Nanobody mutations against ribosomal protein bS20

The target is small ribosomal subunit protein bS20 from Mesomycoplasma hyopneumoniae.

Target sequence: MANIKSKIKSITKMQKARAKNNAIKSRVKTAIKKAKIAISTDASNKSDLIAKAHSEISKAKSKGVFHKNKANRKISRLNLFANTYTTPAQ

Starting nanobody, numbered sequentially along the chain: QVQLQESGGGLVQAGGSLRLSCTTSGFTTDDLLISWFRQAPGEEREFVGRIWTPAGITRYADSVKGRFTISRDNAKNTFYLQMNSLKTEDTAVYYCAALDDERMAEYWGQGTQVTVSS

The two are predicted to dock like this:
């Protein structure tokens, strides 16, 4: 009985941690999408939304949701998207 | 394997219309920036227009605005360049290109010739 009750508490703690991490990942994904829309439409606020996406990626890294290498790649990929839009390939 | 294939090029009289196709295969994402470029002999490659999936947001070069339209057929993974009111200045090899920023990769088709006669 005590071992079963302890296992239930451990499973619940893991489920809460997974849900928190998924919420952080979802916020990053949404911020990147908003930045891409602003880049694609040449919106006046595109620099603000790019900065917001970089901030959300950096927060996810600081909370241990992303390793620094993954965070750096997400930043680089967003910057590649932005540069391709503003400087058509020659 | 990722591939882009242009088709639909040919000879057309000025004032006429032509539709180019770019068939995509082997992509594992729907988040692509699909661009059309053109290059005339002795000229630099010129941006024509693009569409960002999944939002369907388009942008065009000033030289083709109002005459060219990009659209998509999701069922066939095909992108179209509808070219109306063609001018002799539109004569070029037309390329489609795809940017997959998740893979840091850019892919190009082989090109299709469009010739506009007066």
């Amino acid at each position: 009985m005590a071992n079963i009750k302890s296992k239930i508490k451990s499973i619940t703690k893991m489920q809460k941690a997974r849900a928190k991490n998924n919420a952080i990942k979802s916020r990053v994904k949404t911020a990147i999408k908003k930045a891409k829309i602003a880049i694609s439409t040449d919106a006046s606020n595109k620099s603000d939304l790019i900065a917001k996406a970089h901030s959300e990626i950096s927060k996810a890294k600081s909370k241990g949701v992303f390793h620094k290498n993954k965070a750096n790649r997400k930043i680089s990929r967003l910057n590649l998207f932005a540069n391709t839009y503003t400087t058509p390939a020659q | 394997q990722v591939q882009l294939q242009e088709s639909g090029g040919g000879l057309v009289q000025a004032g006429g219309s032509l539709r180019l196709s770019c068939t995509t295969s082997g992509f594992t994402t729907d988040d692509l920036l699909i661009s059309w470029f053109r290059q005339a002999p002795g000229e630099e490659r010129e941006f024509v227009g693009r569409i960002w999936t999944p939002a369907g947001i388009t942008r065009y070069a000033d030289s083709v605005k109002g005459r060219f339209t990009i659209s998509r057929d999701n069922a066939k993974n095909t992108f179209y360049l509808q070219m109306n009111s063609l001018k002799t200045e539109d004569t070029a090899v037309y390329y489609c290109a795809a940017l997959d920023d998740e893979r840091m990769a850019e892919y190009w088709g082989q090109g299709t010739q469009v010739t506009v006669s007066s």

All structures and outcomes here are computed predictions, untested by experiment.

The starting nanobody is our first template, the design that is mutated and used for comparison. We begin in its CDR3 with methionine 104 to glutamate. The methionine rests against target Ser76, Arg77 and Leu80. Predicted affinity is lower. The variant cannot be placed reliably on the target, so its contacts are unknown, but a carboxylate probably makes a poor cover for the nonpolar Leu80.

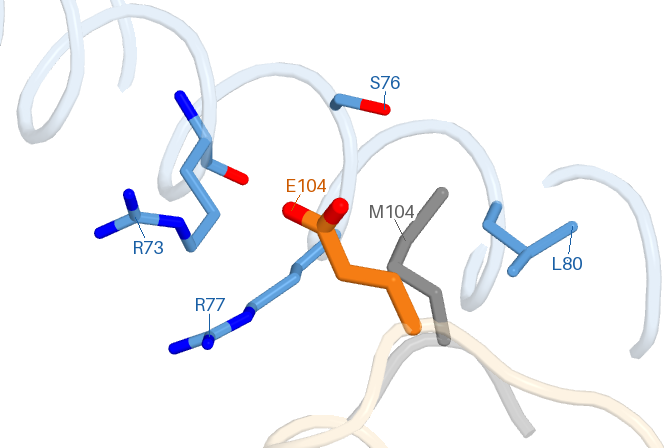
Methionine 104 to glutamate, with the old side chain gray, the new one orange, and target Arg73, Ser76, Arg77 and Leu80 blue. Throughout, dashed lines are the polar contacts of just the one model drawn; the discussion ignores those that don't recur across predictions.

Next comes arginine 50 to threonine in CDR2, where the arginine lies against target Tyr85. This variant ranks lower, and its binding geometry is uncertain. Threonine may simply be too short to reach the ring.

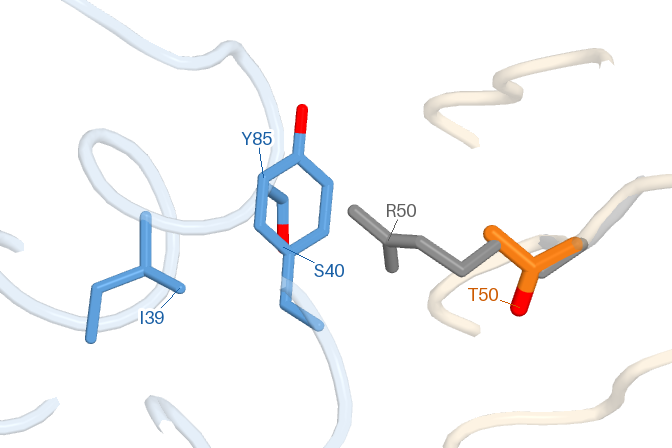
Arginine 50 to threonine, overlaid on the template pose near target Ile39, Ser40 and Tyr85.

One variant combines arginine 50 to isoleucine, arginine 59 to valine and aspartate 101 to glutamate. Both CDR2 arginines touch target Tyr85, while Asp101 in CDR3 forms a salt bridge with target Lys36 and contacts Arg77 and Phe81. The modelled interaction gets weaker, with no dependable pose. Shortening both partners of Tyr85 is a plausible cause, although the three effects cannot be separated.

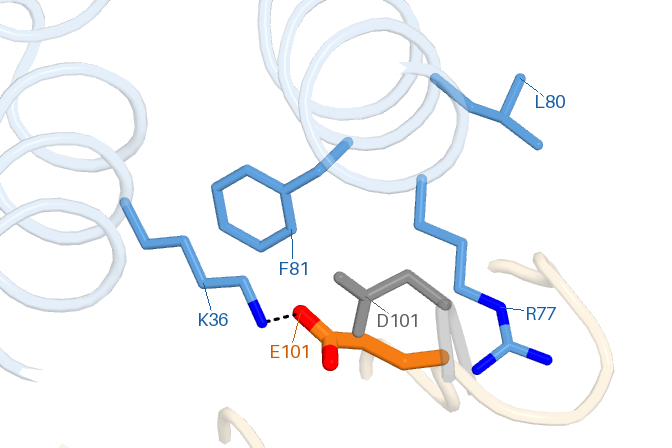
Aspartate 101 to glutamate among target Lys36, Arg77, Leu80 and Phe81.

Now take isoleucine 57 to methionine in CDR2, with leucine 99 to isoleucine and glutamate 102 to alanine in CDR3. Ile57 meets target Ser40 and Thr41, Leu99 meets target Leu80 and Thr84, and Glu102 has a backbone hydrogen bond to target Arg77. The combination is inferior by the score. No trustworthy structure emerges to show which mutation is responsible.

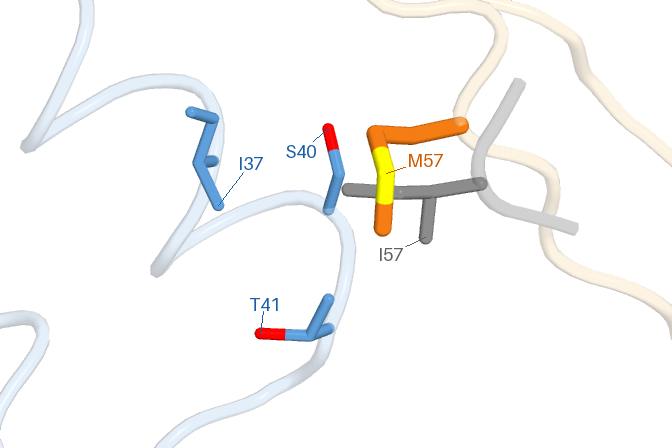
Isoleucine 57 to methionine beside target Ile37, Ser40 and Thr41.

Leucine 99 to isoleucine is then tried alone, at the contact with target Leu80 and Thr84. The variant is expected to be a weaker binder, and its placement is unresolved. The two residues are isomers, so shape is the likely issue: isoleucine branches closer to the backbone and may fit the target helix less well.

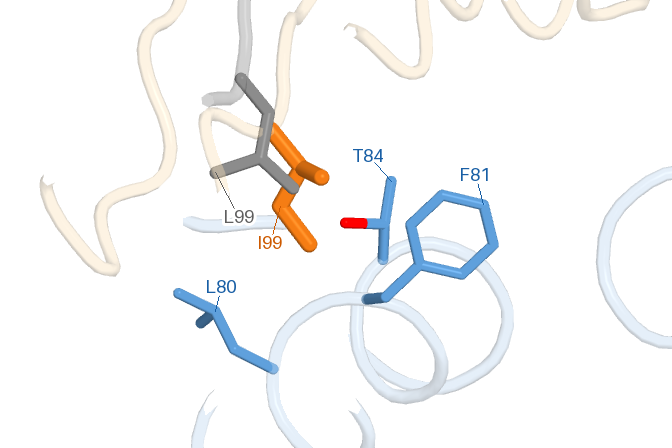
Leucine 99 to isoleucine near target Leu80, Phe81 and Thr84.

In CDR1, aspartate 31 to glutamine replaces a salt-bridge partner of target Lys36. The result ranks lower and has no reliable pose. A neutral amide can form hydrogen bonds but cannot balance the lysine's charge, which may account for the loss.

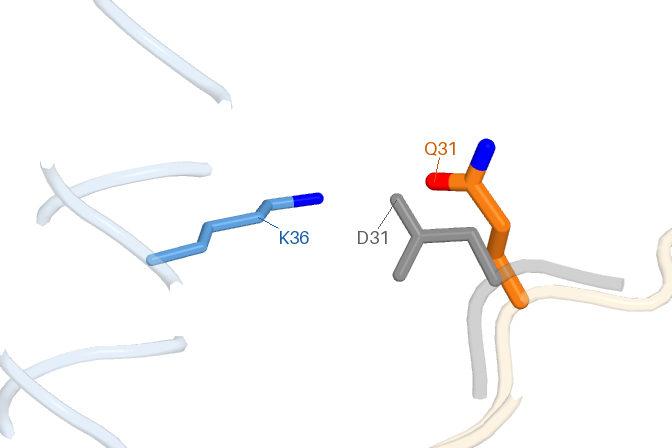
Aspartate 31 to glutamine, shown with target Lys36.

Alanine 55 to glutamate, aspartate 101 to isoleucine and methionine 104 to arginine come together. Ala55 in CDR2 has no consistent partner, Asp101 touches target Lys36, Arg77 and Phe81, and Met104 touches target Ser76, Arg77 and Leu80. Predicted affinity falls, and the new contacts cannot be assigned. An arginine beside target Arg77 could be repelled, but no mutation can be blamed individually.

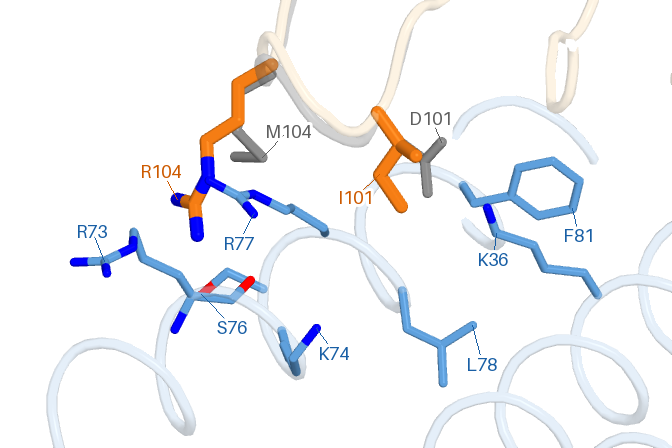
Aspartate 101 to isoleucine and methionine 104 to arginine, overlaid on the template pose near target Lys36, Arg73, Arg77 and Phe81.

Leucine 99 to tyrosine changes the residue lying on target Leu80 and Thr84. This variant ranks higher and becomes the template. Tyr99 keeps both contacts, binder Asp101 gains a salt bridge with target Arg77, and the backbone hydrogen bond of binder Glu102 moves from target Arg77 to Arg73. The benefit may come from the broad ring or from this adjustment of CDR3.

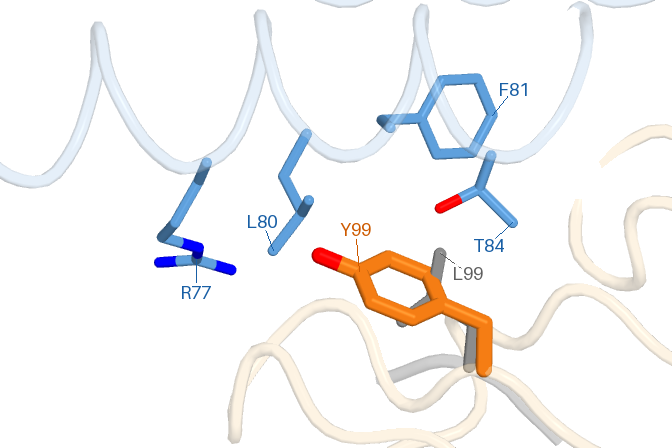
Leucine 99 to tyrosine beside target Arg77, Leu80, Phe81 and Thr84.

On the Tyr99 template we try arginine 50 to valine. Here the arginine lies against target Tyr85 and hydrogen bonds to the backbone of Thr84 and Tyr85. The modelled interaction gets much weaker, leaving no well-defined complex. Valine has neither the reach nor the side-chain hydrogen bond donors that this contact appears to need.

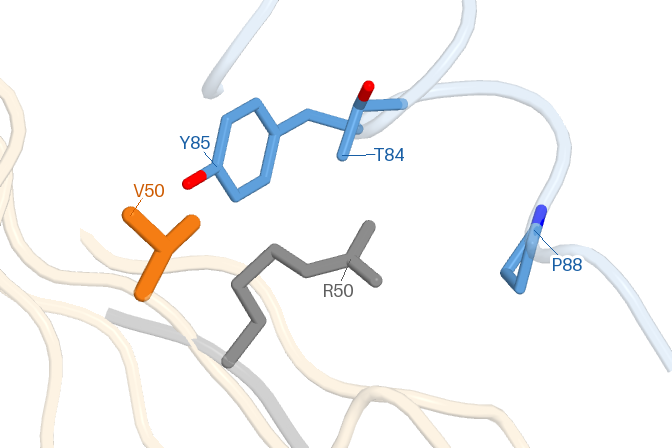
Arginine 50 to valine near target Thr84, Tyr85 and Pro88.

Aspartate 101 to glutamate, now alone, lengthens a side chain that forms salt bridges with target Lys36 and Arg77. Predicted affinity is lower. Glu101 touches both but keeps only the Lys36 bridge, and the backbone bond of binder Glu102 returns from target Arg73 to Arg77. Since the charge is unchanged, the extra methylene probably disturbs the local fit.

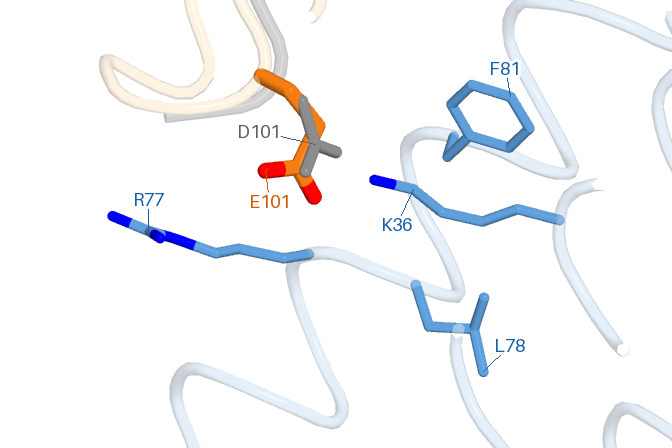
Aspartate 101 to glutamate with target Lys36, Arg77, Leu78 and Phe81.

Glutamate 106 to arginine reverses the charge of a CDR3 residue touching Gln90, the target's last residue. The variant is superior by the score, so Arg106 joins Tyr99 in the template. The arginine itself only grazes target Thr84 and Tyr85. Elsewhere, binder Arg59 exchanges its contact with target Tyr85 for a salt bridge to Asp42, and binder Tyr99 reaches target Phe81. Binder Arg50 loses its bond to target Thr84, and binder Asp101 now rests on target Arg77 without a salt bridge. These mixed changes do not clearly explain the gain.

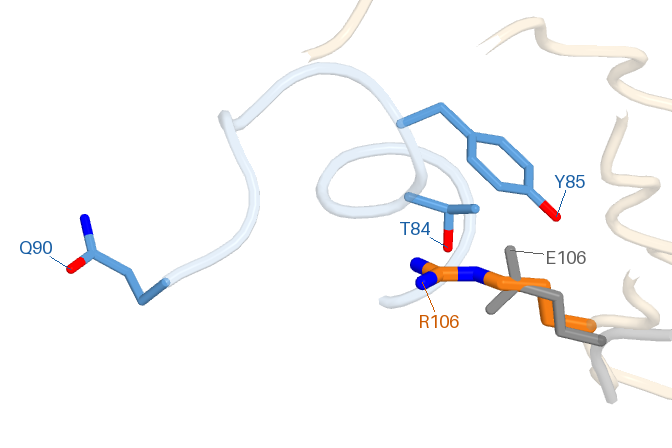
Glutamate 106 to arginine near target Thr84, Tyr85 and Gln90.

The next variant carries leucine 33 to isoleucine, tyrosine 99 to leucine and aspartate 101 to isoleucine. Leu33 in CDR1 contacts target Phe81 and Tyr85, and Tyr99 covers target Leu80, Phe81 and Thr84. Asp101 pairs with target Lys36 and touches Arg77 and Phe81. Predicted affinity is far higher, and this becomes the template, with Arg106 retained.

Ile33 now sits on target Phe81 and Thr84, Leu99 on target Leu80 and Thr84, and Ile101 on target Arg77 and Phe81. Binder Arg50 regains its bond to the target's Thr84 backbone, while binder Arg59 leaves target Asp42 for the Ile39 backbone and Tyr85. Nonpolar packing around Phe81 plausibly outweighs the lost salt bridges, but the credit belongs to the set. Notice that Ile101 also appeared in a lower-ranking combination, so a group's outcome does not settle the value of each member.

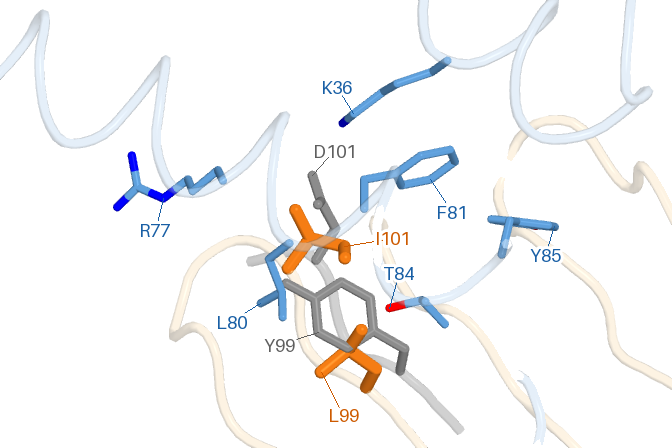
Tyrosine 99 to leucine and aspartate 101 to isoleucine among target Lys36, Arg77, Leu80, Phe81 and Thr84.

Consider aspartate 31 to glutamate, arginine 50 to tyrosine and leucine 99 to tryptophan. Asp31 pairs with target Lys36, Arg50 bonds to the target backbone at Thr84 and Pro88, and Leu99 touches target Leu80 and Thr84. The variant ranks far lower and cannot be positioned with confidence. Losing the arginine is a likely contributor, given the single mutations there, though tryptophan's bulk could also matter.

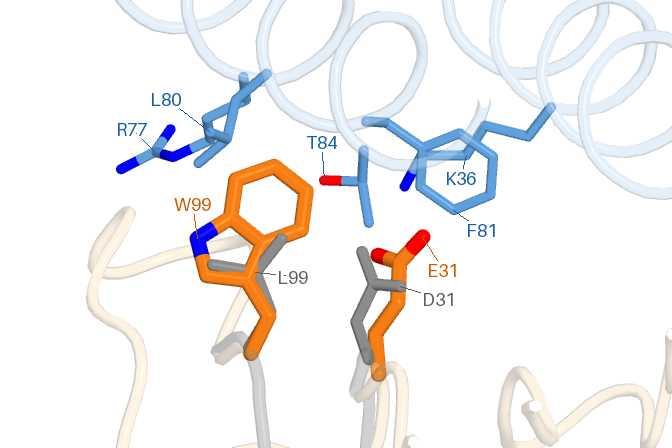
Leucine 99 to tryptophan and aspartate 31 to glutamate, overlaid on the template pose near target Lys36, Leu80, Phe81 and Thr84.

Isoleucine 33 to tryptophan enlarges the side chain facing target Phe81 and Thr84. This is expected to be a much weaker binder. Trp33 keeps those contacts and adds target Ser40 and Tyr85, but binder Arg59 loses its bond to the target's Ile39 backbone. The indole may crowd its neighbours; touching more residues need not mean a better fit.

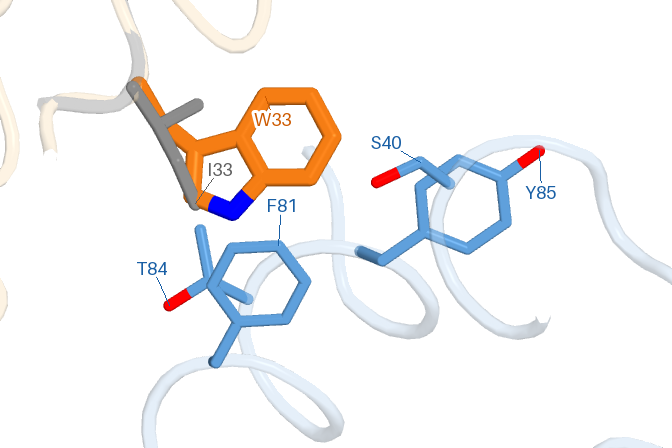
Isoleucine 33 to tryptophan with target Ser40, Phe81, Thr84 and Tyr85.

Isoleucine 33 to leucine and isoleucine 101 to aspartate restore two starting residues, alongside isoleucine 57 to threonine. Ile33 touches target Phe81 and Thr84, Ile101 target Arg77 and Phe81, and Ile57 target Ser40 and Thr41. The modelled interaction gets weaker. In a shifted pose, Thr57 hydrogen bonds to target Ser40 and Asp101 again pairs with target Lys36. Binder Arg50 swaps its bond to the target backbone at Thr84 for bonds at Ile39 and Ser40, and binder Arg59 loses target Ile39 and Tyr85. The new polar contacts apparently do not compensate for the rearrangement.

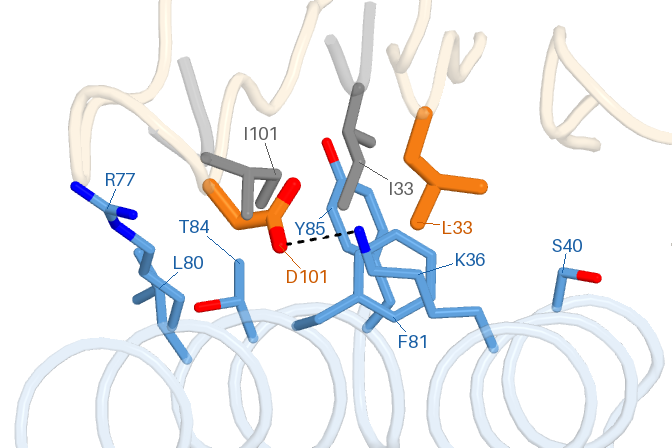
Isoleucine 101 to aspartate and isoleucine 33 to leucine near target Lys36, Arg77, Phe81 and Tyr85.

Arginine 59 to glycine removes a side chain that leans on target Tyr85 and bonds to the backbone of Ile39 and Ser40. By the score this is far inferior, and no convincing pose is found. The missing contacts probably matter, and glycine may also loosen CDR2.

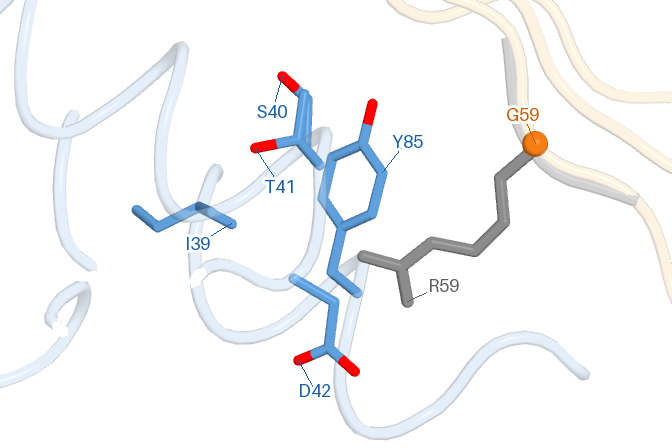
Arginine 59 to glycine, overlaid on the template pose near target Ile39, Ser40, Asp42 and Tyr85.

Another variant joins aspartate 31 to glutamate, isoleucine 33 to proline and arginine 50 to leucine. Asp31 engages target Lys36, Ile33 target Phe81 and Thr84, and Arg50 target Thr84, Tyr85 and Pro88. Predicted affinity drops sharply, and the geometry is unresolved. Leucine cannot replace the arginine's hydrogen bonds, and proline may distort the binder's backbone, but their shares are unknown.

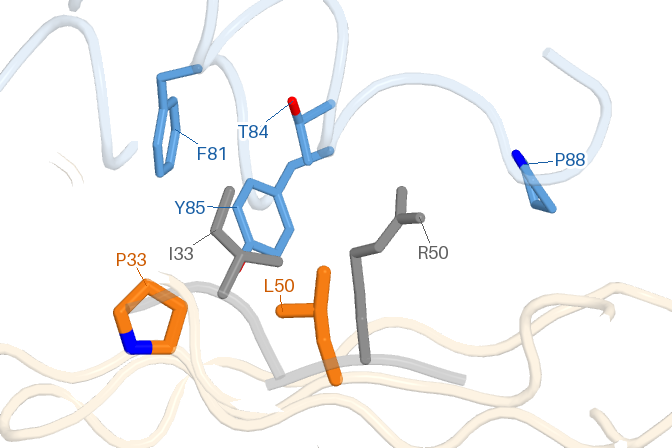
Arginine 50 to leucine and isoleucine 33 to proline beside target Phe81, Thr84, Tyr85 and Pro88.

Within CDR3, we combine isoleucine 101 to asparagine, alanine 105 to lysine and arginine 106 to glutamate. Ile101 lies on target Arg77 and Phe81, Ala105 has no regular partner, and Arg106 in this template touches target Gln90. The variant ranks much lower. Asn101 keeps both contacts and hydrogen bonds to target Lys36 and the Arg77 backbone, while Lys105 and Glu106 make no lasting contact. Binder Arg59 trades target Ile39 for a salt bridge with Asp42. Added polarity beside target Phe81 could be costly, as could undoing the earlier gain at binder position 106.

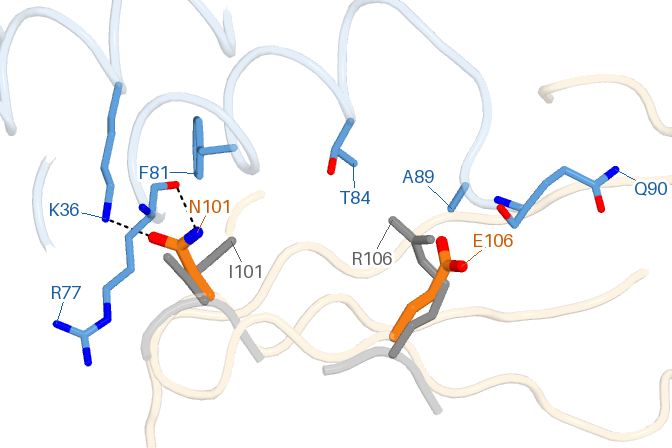
Isoleucine 101 to asparagine and arginine 106 to glutamate with target Lys36, Arg77, Phe81 and Gln90.

Isoleucine 33 to tyrosine puts an aromatic ring at the contact with target Phe81 and Thr84. The modelled interaction gets far weaker, with no reliable placement. Together with the tryptophan result, this suggests that the site has little room for a large ring.

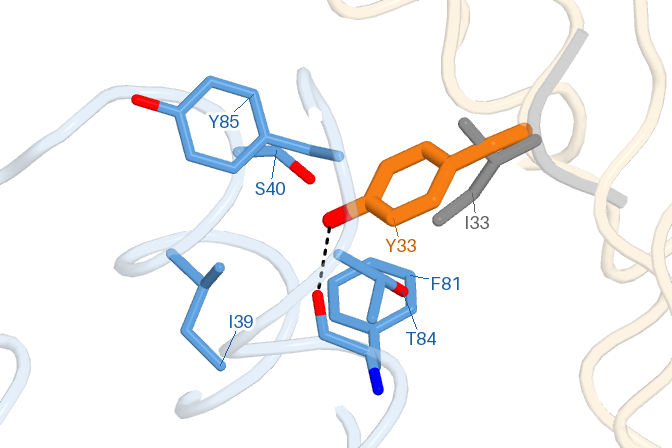
Isoleucine 33 to tyrosine near target Ser40, Phe81, Thr84 and Tyr85.

The best design overall carries leucine 33 to isoleucine, aspartate 101 to isoleucine and glutamate 106 to arginine, with position 99 back at leucine. Its interface is modelled with confidence, and its predicted affinity is far higher than that of the starting nanobody.

Final sequence: QVQLQESGGGLVQAGGSLRLSCTTSGFTTDDLIISWFRQAPGEEREFVGRIWTPAGITRYADSVKGRFTISRDNAKNTFYLQMNSLKTEDTAVYYCAALDIERMARYWGQGTQVTVSS

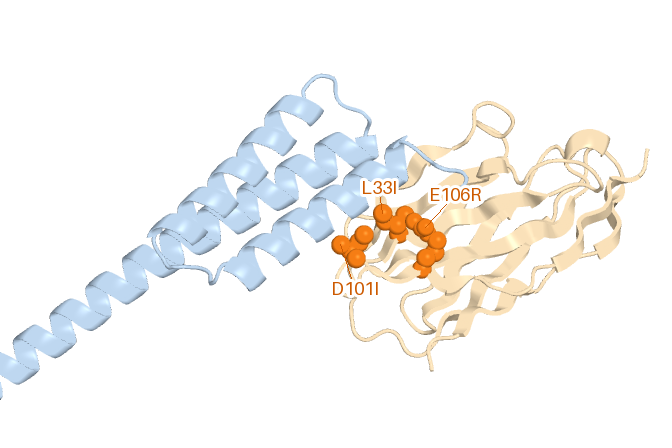
The final complex, with the target pale blue, the binder pale orange and side chains that differ from the start as orange spheres.

For this target, the predictions favor medium-sized nonpolar side chains along the helical face bearing Arg77, Leu80, Phe81 and Thr84. The binder supplies Ile33, Leu99, Ile101 and Met104, although the two isoleucines are supported only as part of a combination. Position 99 also accepts tyrosine in an earlier template.

Around that core, they favor binder Arg50 and Arg59, whose long side chains touch target Tyr85 and donate hydrogen bonds to the target backbone. They also favor binder Asp31 opposite target Lys36, and arginine over glutamate at position 106. Binder Trp52 covers target Lys36, Ile37 and Phe81, binder Ile57 meets target Ser40 and Thr41, and framework Phe37 and Phe47 meet target Pro88, but none of these four is tested alone.

The predictions argue against replacing either CDR2 arginine with a short side chain, and against large aromatics at binder position 33, isoleucine at 99, glutamine at 31 and glutamate at 101 or 104. Extra polar contacts appear to be a poor trade when they cost nonpolar packing on target Phe81 or displace the binder's arginines.